Student: The site offers aromatic and aliphatic side chains, glycines that leave helix backbone exposed, and scattered charges. How does a small helical binder cover the greasy parts while satisfying the polar ones? The protein is the Rap1a immunity protein domain-containing protein from Agrobacterium vitis, possibly just one domain of it.

Target: MRLFFFVVLTALTGTPASALTSAELLQSDQNYARGYLWGALNSYLLLVSPEANGDNEKARASRLKCLQNAKINDRIFHQAVIGYINLNPRALTEDAVGPMIRTLIEICER

Starting binder: MFTEKQREKVREVWRQAFRKFKKKYGLEALKKVKKEMEKIYSENVDEMSQAMKEAYEIGLEAVKEVENE

Folding the sequences together gives this model.
Amino acid sequence: MRLFFFVVLTALTGTPASALTSAELLQSDQNYARGYLWGALNSYLLLVSPEANGDNEKARASRLKCLQNAKINDRIFHQAVIGYINLNPRALTEDAVGPMIRTLIEICER
Amino acid sequence: MFTEKQREKVREVWRQAFRKFKKKYGLEALKKVKKEMEKIYSENVDEMSQAMKEAYEIGLEAVKEVENE
Repeated sequence: MRLFFFVVLTALTGTPASALTSAELLQSDQNYARGYLWGALNSYLLLVSPEANGDNEKARASRLKCLQNAKINDRIFHQAVIGYINLNPRALTEDAVGPMIRTLIEICER
Repeated sequence: MFTEKQREKVREVWRQAFRKFKKKYGLEALKKVKKEMEKIYSENVDEMSQAMKEAYEIGLEAVKEVENE
């Protein structure tokens, strides 16, 4: 069911009218791209179940602690996401939130 | 600084996330998220870049807006 949760979250955040694709993110000015990704990251990490007992909620809490301990800021996170997209060009047409989450997993779970 | 169009895109990301959260978990859970955001902002604002500050402030505006819907 973990894969199912990822699909649901990606779909909910990836509406075409309001979301940036990875390609659009790459073409955005850096200040905006950094802010957009920081907002999306924080909305993802802060919106945990009040019951916080599910595997998803534990993973989000672990990822939040990872970023805090590593002192990863918006500039570094933006560069990491760009690097992921450059190494994974299939991601160019995806909602940028998907590659963002996968980048977070790469940083914090390996 | 974000343009007004850019601000609205960031706001809509937050707004949609808060609306889904409020619908699924209720108003009291959203109020707890709001308080956590305020705490994070007050504790970290001096270390935030302008992009971080602006995106986070838009989030604080959006949570208050959704709280009152």

Tutor: We can compare each mutant with the working design, the best so far. Every structure and binding outcome here is computed, and none is measured.

Student: If a mutant with M1I, F2L, K9M and E36Q were built, would it beat the starting binder?

Tutor: Probably not; it is predicted to fall short, with no reliable placement on the target. Binder F2 originally rests against target Y32 and G35, and binder K9 hydrogen-bonds to the target's S18 backbone. Methionine cannot donate that bond, but any of the four swaps could be responsible.

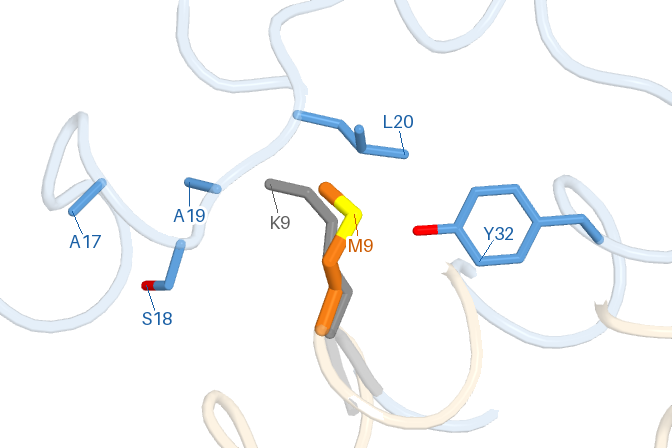
K9M overlaid on the earlier pose near target S18, L20 and Y32, with the old side chain gray, the new one orange and target residues blue. Here and below, any dashes link polar atoms that lie close in one sampled model; only those that persist from model to model count as bonds in the text.

Student: Does M52L tend to improve or spoil binding?

Tutor: It is predicted to spoil it. Binder M52, in the third helix, lies against target W38 and D74, and with leucine the pose becomes uncertain. A branched side chain may fit there less easily than a flexible, unbranched one.

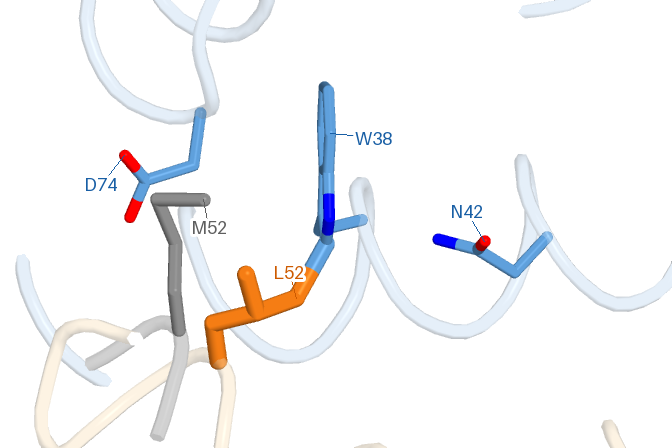
M52L with target W38, N42 and D74.

Student: Can I order M48W without losing binding?

Tutor: Yes, predicted binding improves greatly, and this becomes the working design. Neither residue at this binder loop position keeps a steady hold on the target, so the contacts don't explain the gain.

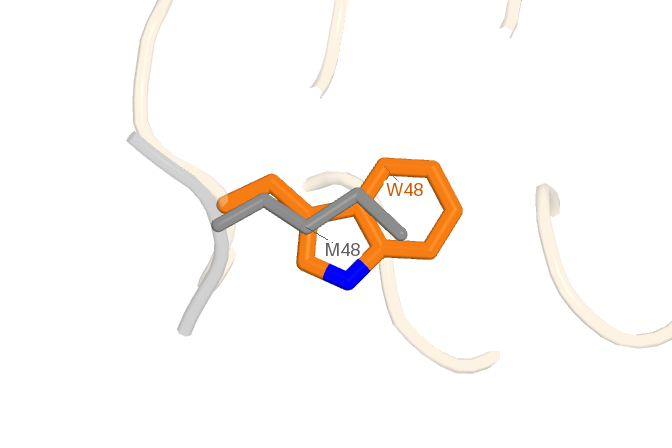
M48W, with no target residue near enough to draw.

Student: Would adding Q6E, M52Q and A55G beat that?

Tutor: Probably not; it is predicted to fall far short, without a trustworthy pose. Binder Q6 had hydrogen-bonded to target D29, M52 had met target W38, and A55 had covered target G35. Glutamate risks repulsion and glycine can loosen a helix, though their effects aren't separated here.

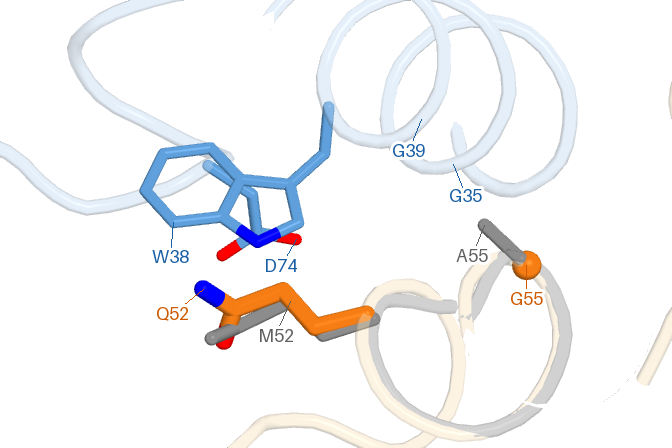
M52Q and A55G with target G35, W38, G39 and D74.

Student: Does M1Y help or hurt?

Tutor: It hurts badly in the prediction, and no clear binding arrangement emerges. The binder's terminal methionine only grazes target N31, which hardly explains so large a loss.

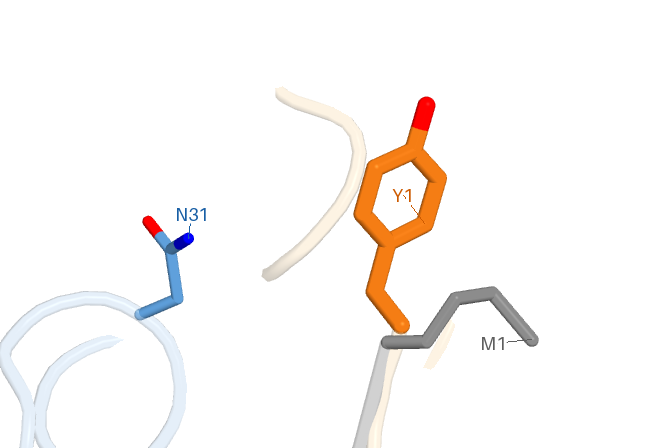
M1Y beside target N31.

Student: Is it safe to order F2E, Q16I, A17L and K24E together?

Tutor: No, binding likely drops sharply, and the pose is unresolved. Glutamate replaces the binder ring that covers target Y32 and G35, while leucine adds bulk where binder A17 skims target S43 and L47. Either could be costly. Binder Q16 and K24 had little or no contact.

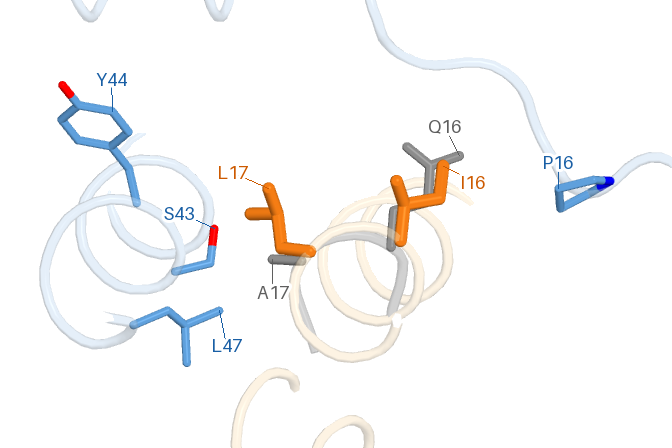
A17L and Q16I overlaid on the earlier pose near target P16, S43, Y44 and L47.

Student: Would Q6E, M52Q, A55S and K64E beat the working design?

Tutor: Most likely, yes, and all four carry forward. Binder S55 still touches target G35 and now hydrogen-bonds to the backbone of G35 and G39. Binder Q52 keeps methionine's contacts with target W38 and D74. Binder E6 stays against target Y32 but trades its bond to D29 for a like-charge encounter, and position 64 remains off the interface.

Student: So how does this differ from the mutant with A55G?

Tutor: Only at binder positions 55 and 64. I suspect serine matters most, since a small hydroxyl can reach backbone that glycines leave exposed, but K64E isn't ruled out.

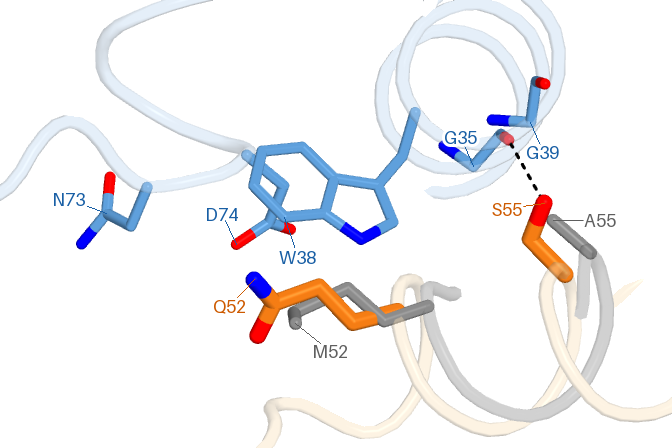
A55S and M52Q with target G35, W38, G39 and D74.

Student: Do F2Y, A29G, A51Q and Y56F improve or spoil binding?

Tutor: They are predicted to spoil it severely, leaving the placement in doubt. Binder F2 sits against target N31, Y32 and G35, and binder A51 against target R34. An added hydroxyl or a longer side chain might crowd these spots, although the swaps at the two lightly touching positions could also contribute.

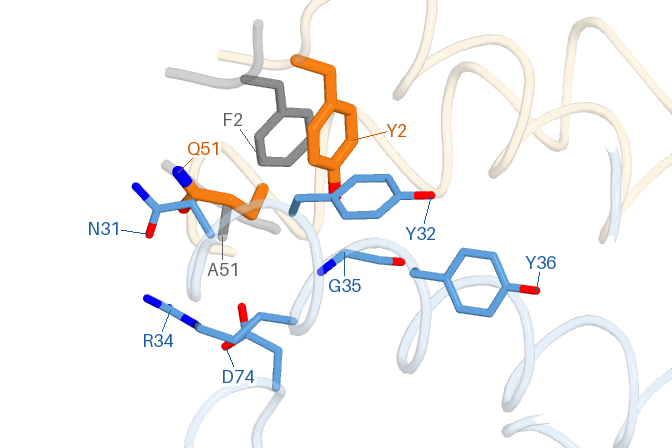
F2Y and A51Q with target N31, Y32, R34 and G35.

Student: Can I order K9W without worry?

Tutor: No, expect a large loss and no dependable pose. Binder K9, in the first helix, lies along target Y32 and Y36 while bonding to the S18 backbone. A rigid indole probably cannot reproduce that combination of slender chain and polar tip.

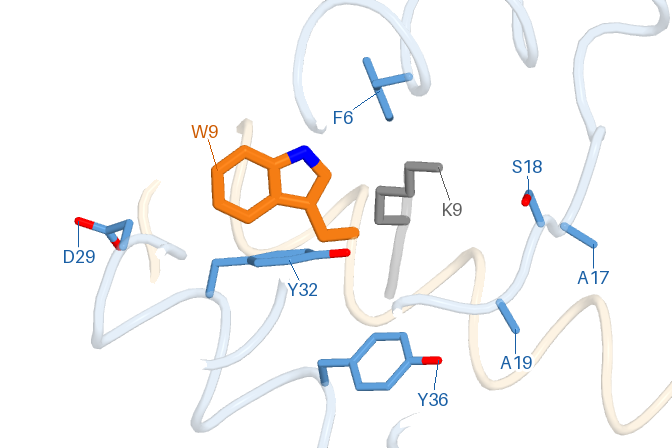
K9W with target S18, Y32 and Y36.

Student: If F21H were built, would it come out ahead?

Tutor: Probably not; the two are predicted to be about even, so the working design keeps phenylalanine. Both rings lean on target L47, suggesting that this contact tolerates a more polar ring.

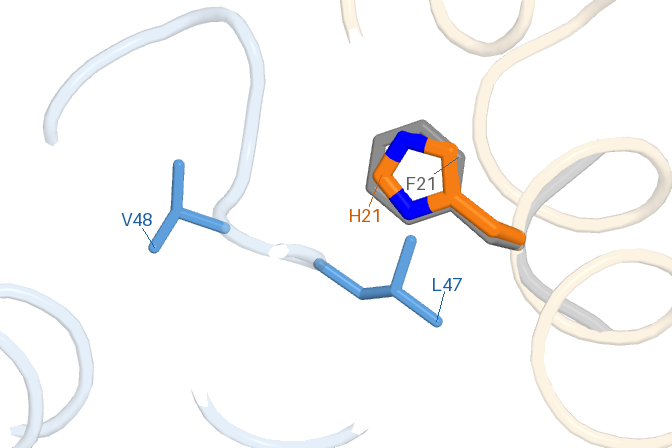
F21H with target L47 and V48.

Student: Which way does S55H push binding?

Tutor: Far downward in the prediction, with no convincing pose. Binder S55 nestles against the target backbone at G35 and G39. Histidine can hydrogen-bond too, but its ring is presumably too large for that gap.

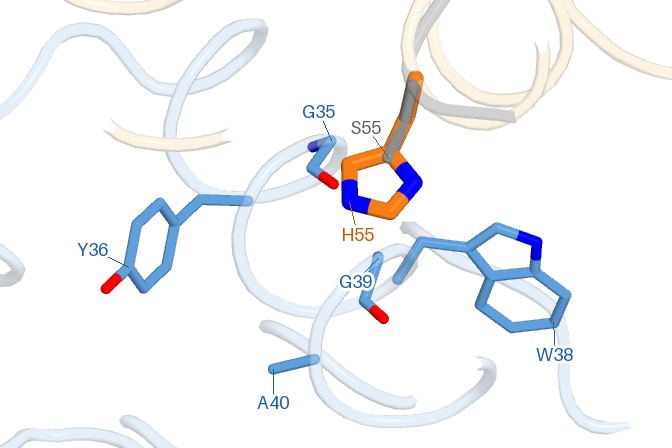
S55H overlaid on the earlier pose near target G35, W38 and G39.

Student: Could I order A17S, V33I and S49K and keep binding?

Tutor: No, it likely drops a long way. Binder S17 gains a hydrogen bond to target S43, and I33 touches target L47 as valine did. In the binder's loop, K49 loses serine's bond to target D74 and hardly reaches it. Opposite charges don't guarantee a salt bridge, though the loss can't be assigned to that swap alone.

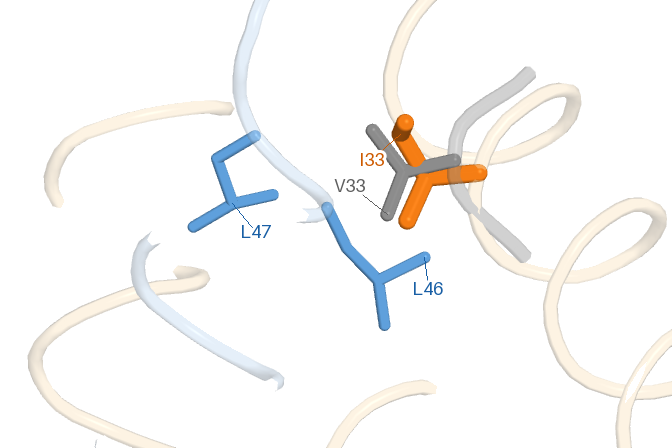
V33I with target L46 and L47.

Student: Would V10G, E12T and W14R outdo the working design?

Tutor: Probably not; they are predicted to fall far behind, and the docking becomes uncertain. Binder V10 had met target Y32 and Y36, W14 had spanned target G39, N42, S43 and L46, and E12 had no steady partner. Removing one hydrophobic side chain and charging another plausibly dismantles the middle of the interface.

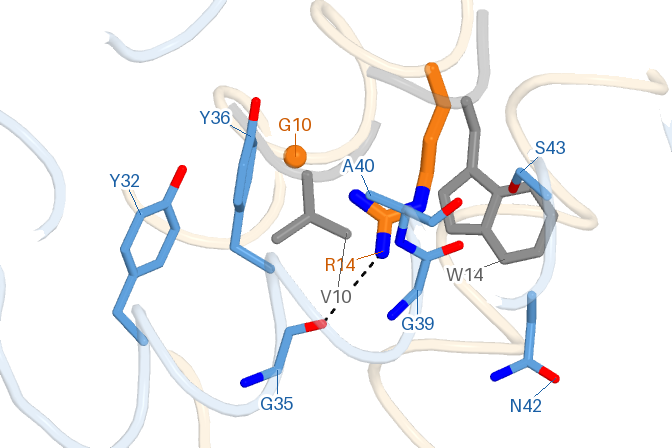
W14R and V10G with target Y32, Y36, G39, N42 and S43.

Student: Do M1H, K9T, S49K and A51M help or harm?

Tutor: The prediction is serious harm, with no settled pose. Threonine is probably too short for binder K9's bond to the target's S18 backbone, and S49K removes the serine that bonds to target D74. The other swaps alter residues near target N31 and R34, so the cause remains open.

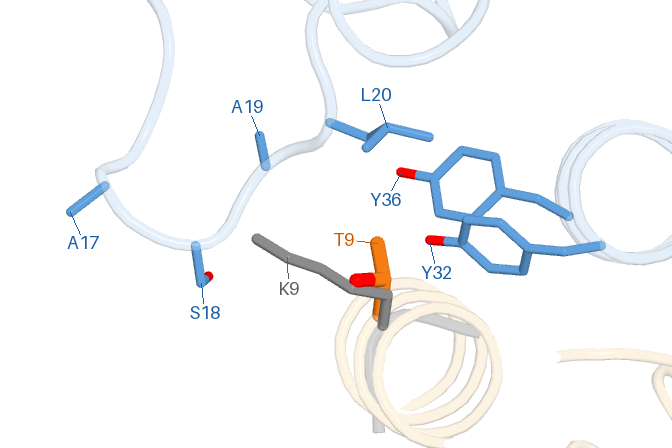
K9T overlaid on the earlier pose near target S18, Y32 and Y36.

Student: Are W14F, K31R and D46K safe to order?

Tutor: No, binding likely falls steeply. Binder F14 retains target G39, N42 and S43 but no longer reaches L46, and binder K9 and V10 lose target Y32. The other two positions make no steady contact before or after. The smaller ring is the natural suspect, although it isn't tested alone.

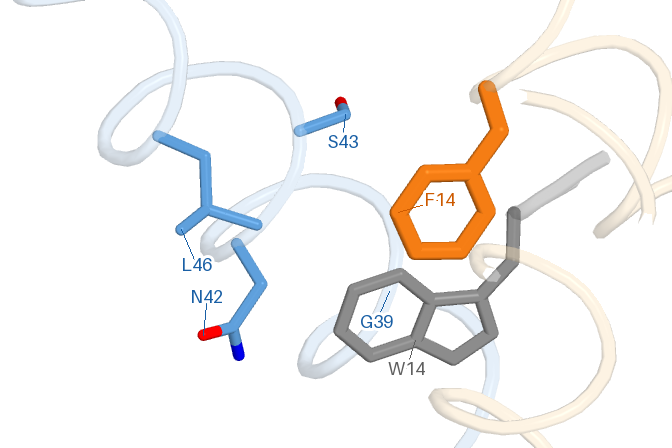
W14F with target G39, N42, S43 and L46.

Student: Would a mutant with V13S, F21V and Q52W do better?

Tutor: Probably not; it is predicted to do much worse and has no credible placement. Binder V13 had covered target Y36 and A40, and F21 had covered target L47. Both shrink, while tryptophan may overcrowd the space beside target W38 and D74.

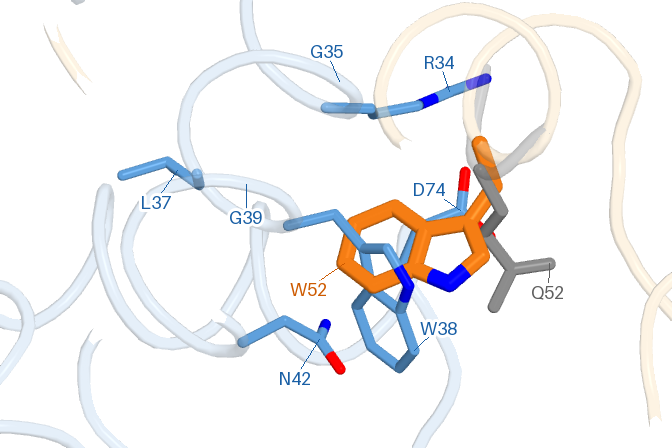
Q52W overlaid on the earlier pose near target W38, N42 and D74.

Student: Do F18A, K20Y and F21H improve or spoil binding?

Tutor: They are predicted to improve it, and all three join the working design. Binder Y20 reaches target V48, where lysine had no steady contact. Binder H21 stays against target L47 and now hydrogen-bonds to its backbone. Binder A18 largely releases L47, while W14 and A17 close onto it. Since F21H alone is neutral, the gain seems to need at least one companion swap.

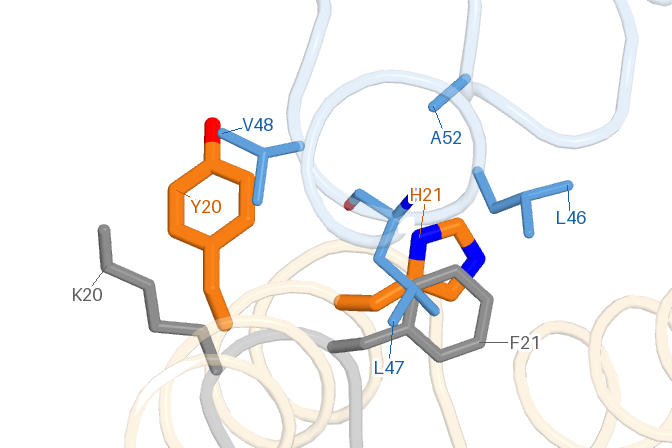
F21H and K20Y with target L46, L47 and V48.

Student: Can I order E12R, V13T and S55V without losing ground?

Tutor: Yes, predicted binding holds steady, so the working design stays. Binder R12 gains a salt bridge to target D95 and a bond to the target's A17 backbone, and binder T13 hydrogen-bonds to target Y36. However, binder V55 touches target G35 without serine's backbone bonds, and binder S49 loses its bond to target D74. Gains and losses may cancel.

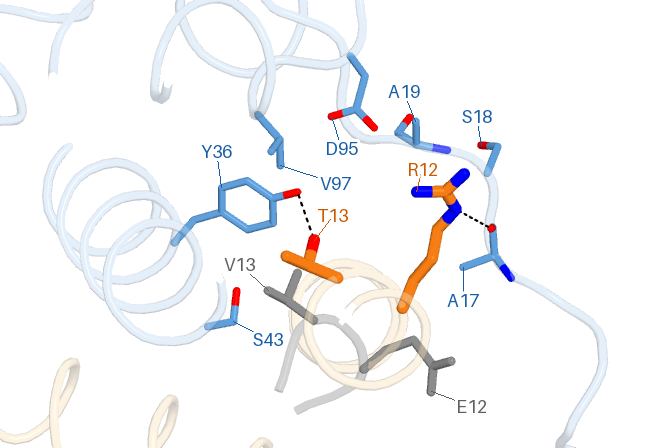
V13T and E12R with target A17, Y36 and D95.

Student: Would E6D, S49H, S55A and Y56V beat the working design?

Tutor: Probably not; they are predicted to trail far behind, and the binder shifts position. Binder D6 only brushes target Y32, H49 loses target D74, and A55 loses target G35 and G39. Binder position 56 remains marginal, while K9's bond to target S18 disappears. Several anchors go together, so no single swap takes the blame.

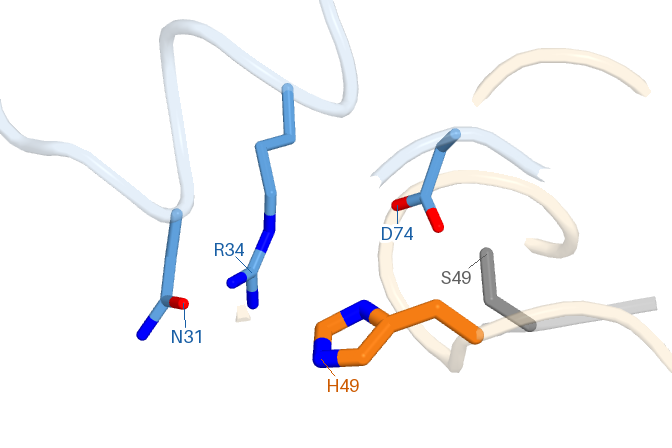
S49H with target N31, R34 and D74.

Student: Which design is best overall?

Tutor: The one carrying Q6E, F18A, K20Y, F21H, M48W, M52Q, A55S and K64E. It is predicted to bind far better than the start, with a confidently modelled interface.

Final binder: MFTEKEREKVREVWRQAARYHKKKYGLEALKKVKKEMEKIYSENVDEWSQAQKESYEIGLEAVEEVENE

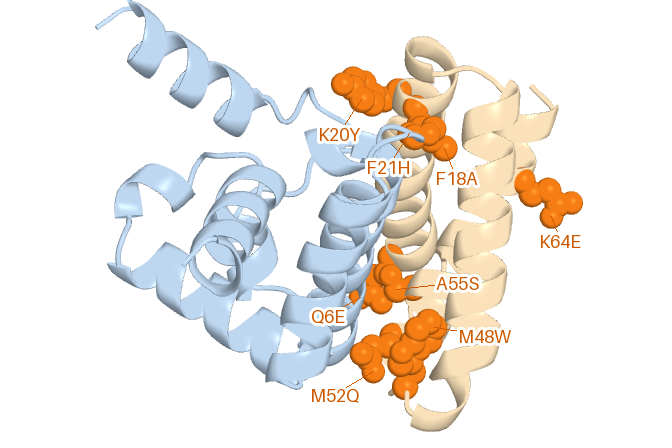
The final complex, with the target pale blue, the binder pale orange and side chains that differ from the start as orange spheres.

Student: What does this target want from a binder?

Tutor: The predictions favor a largely hydrophobic first-helix face: binder F2, V10 and V13 around target Y32 and Y36, and the broad W14 ring stretching from target G39 to L47. Binder V33 and M37 cover target L46, while Y20 and H21, favored together with A18, engage target V48 and L47.

Around that core, they favor well-fitted polar groups: slender binder K9 at the target's S18 backbone, S49 at target D74, unbranched Q52 beside target W38, and small S55 against target G35 and G39, although valine is tolerated there in one combination. Binder W48 is favored for reasons the contacts don't reveal.

The clearest things to avoid are tyrosine at binder position 1, tryptophan at 9, leucine at 52 and histidine at 55. Replacing binder F2, V10, W14 or S49 also looks risky, though that evidence comes only from combined swaps.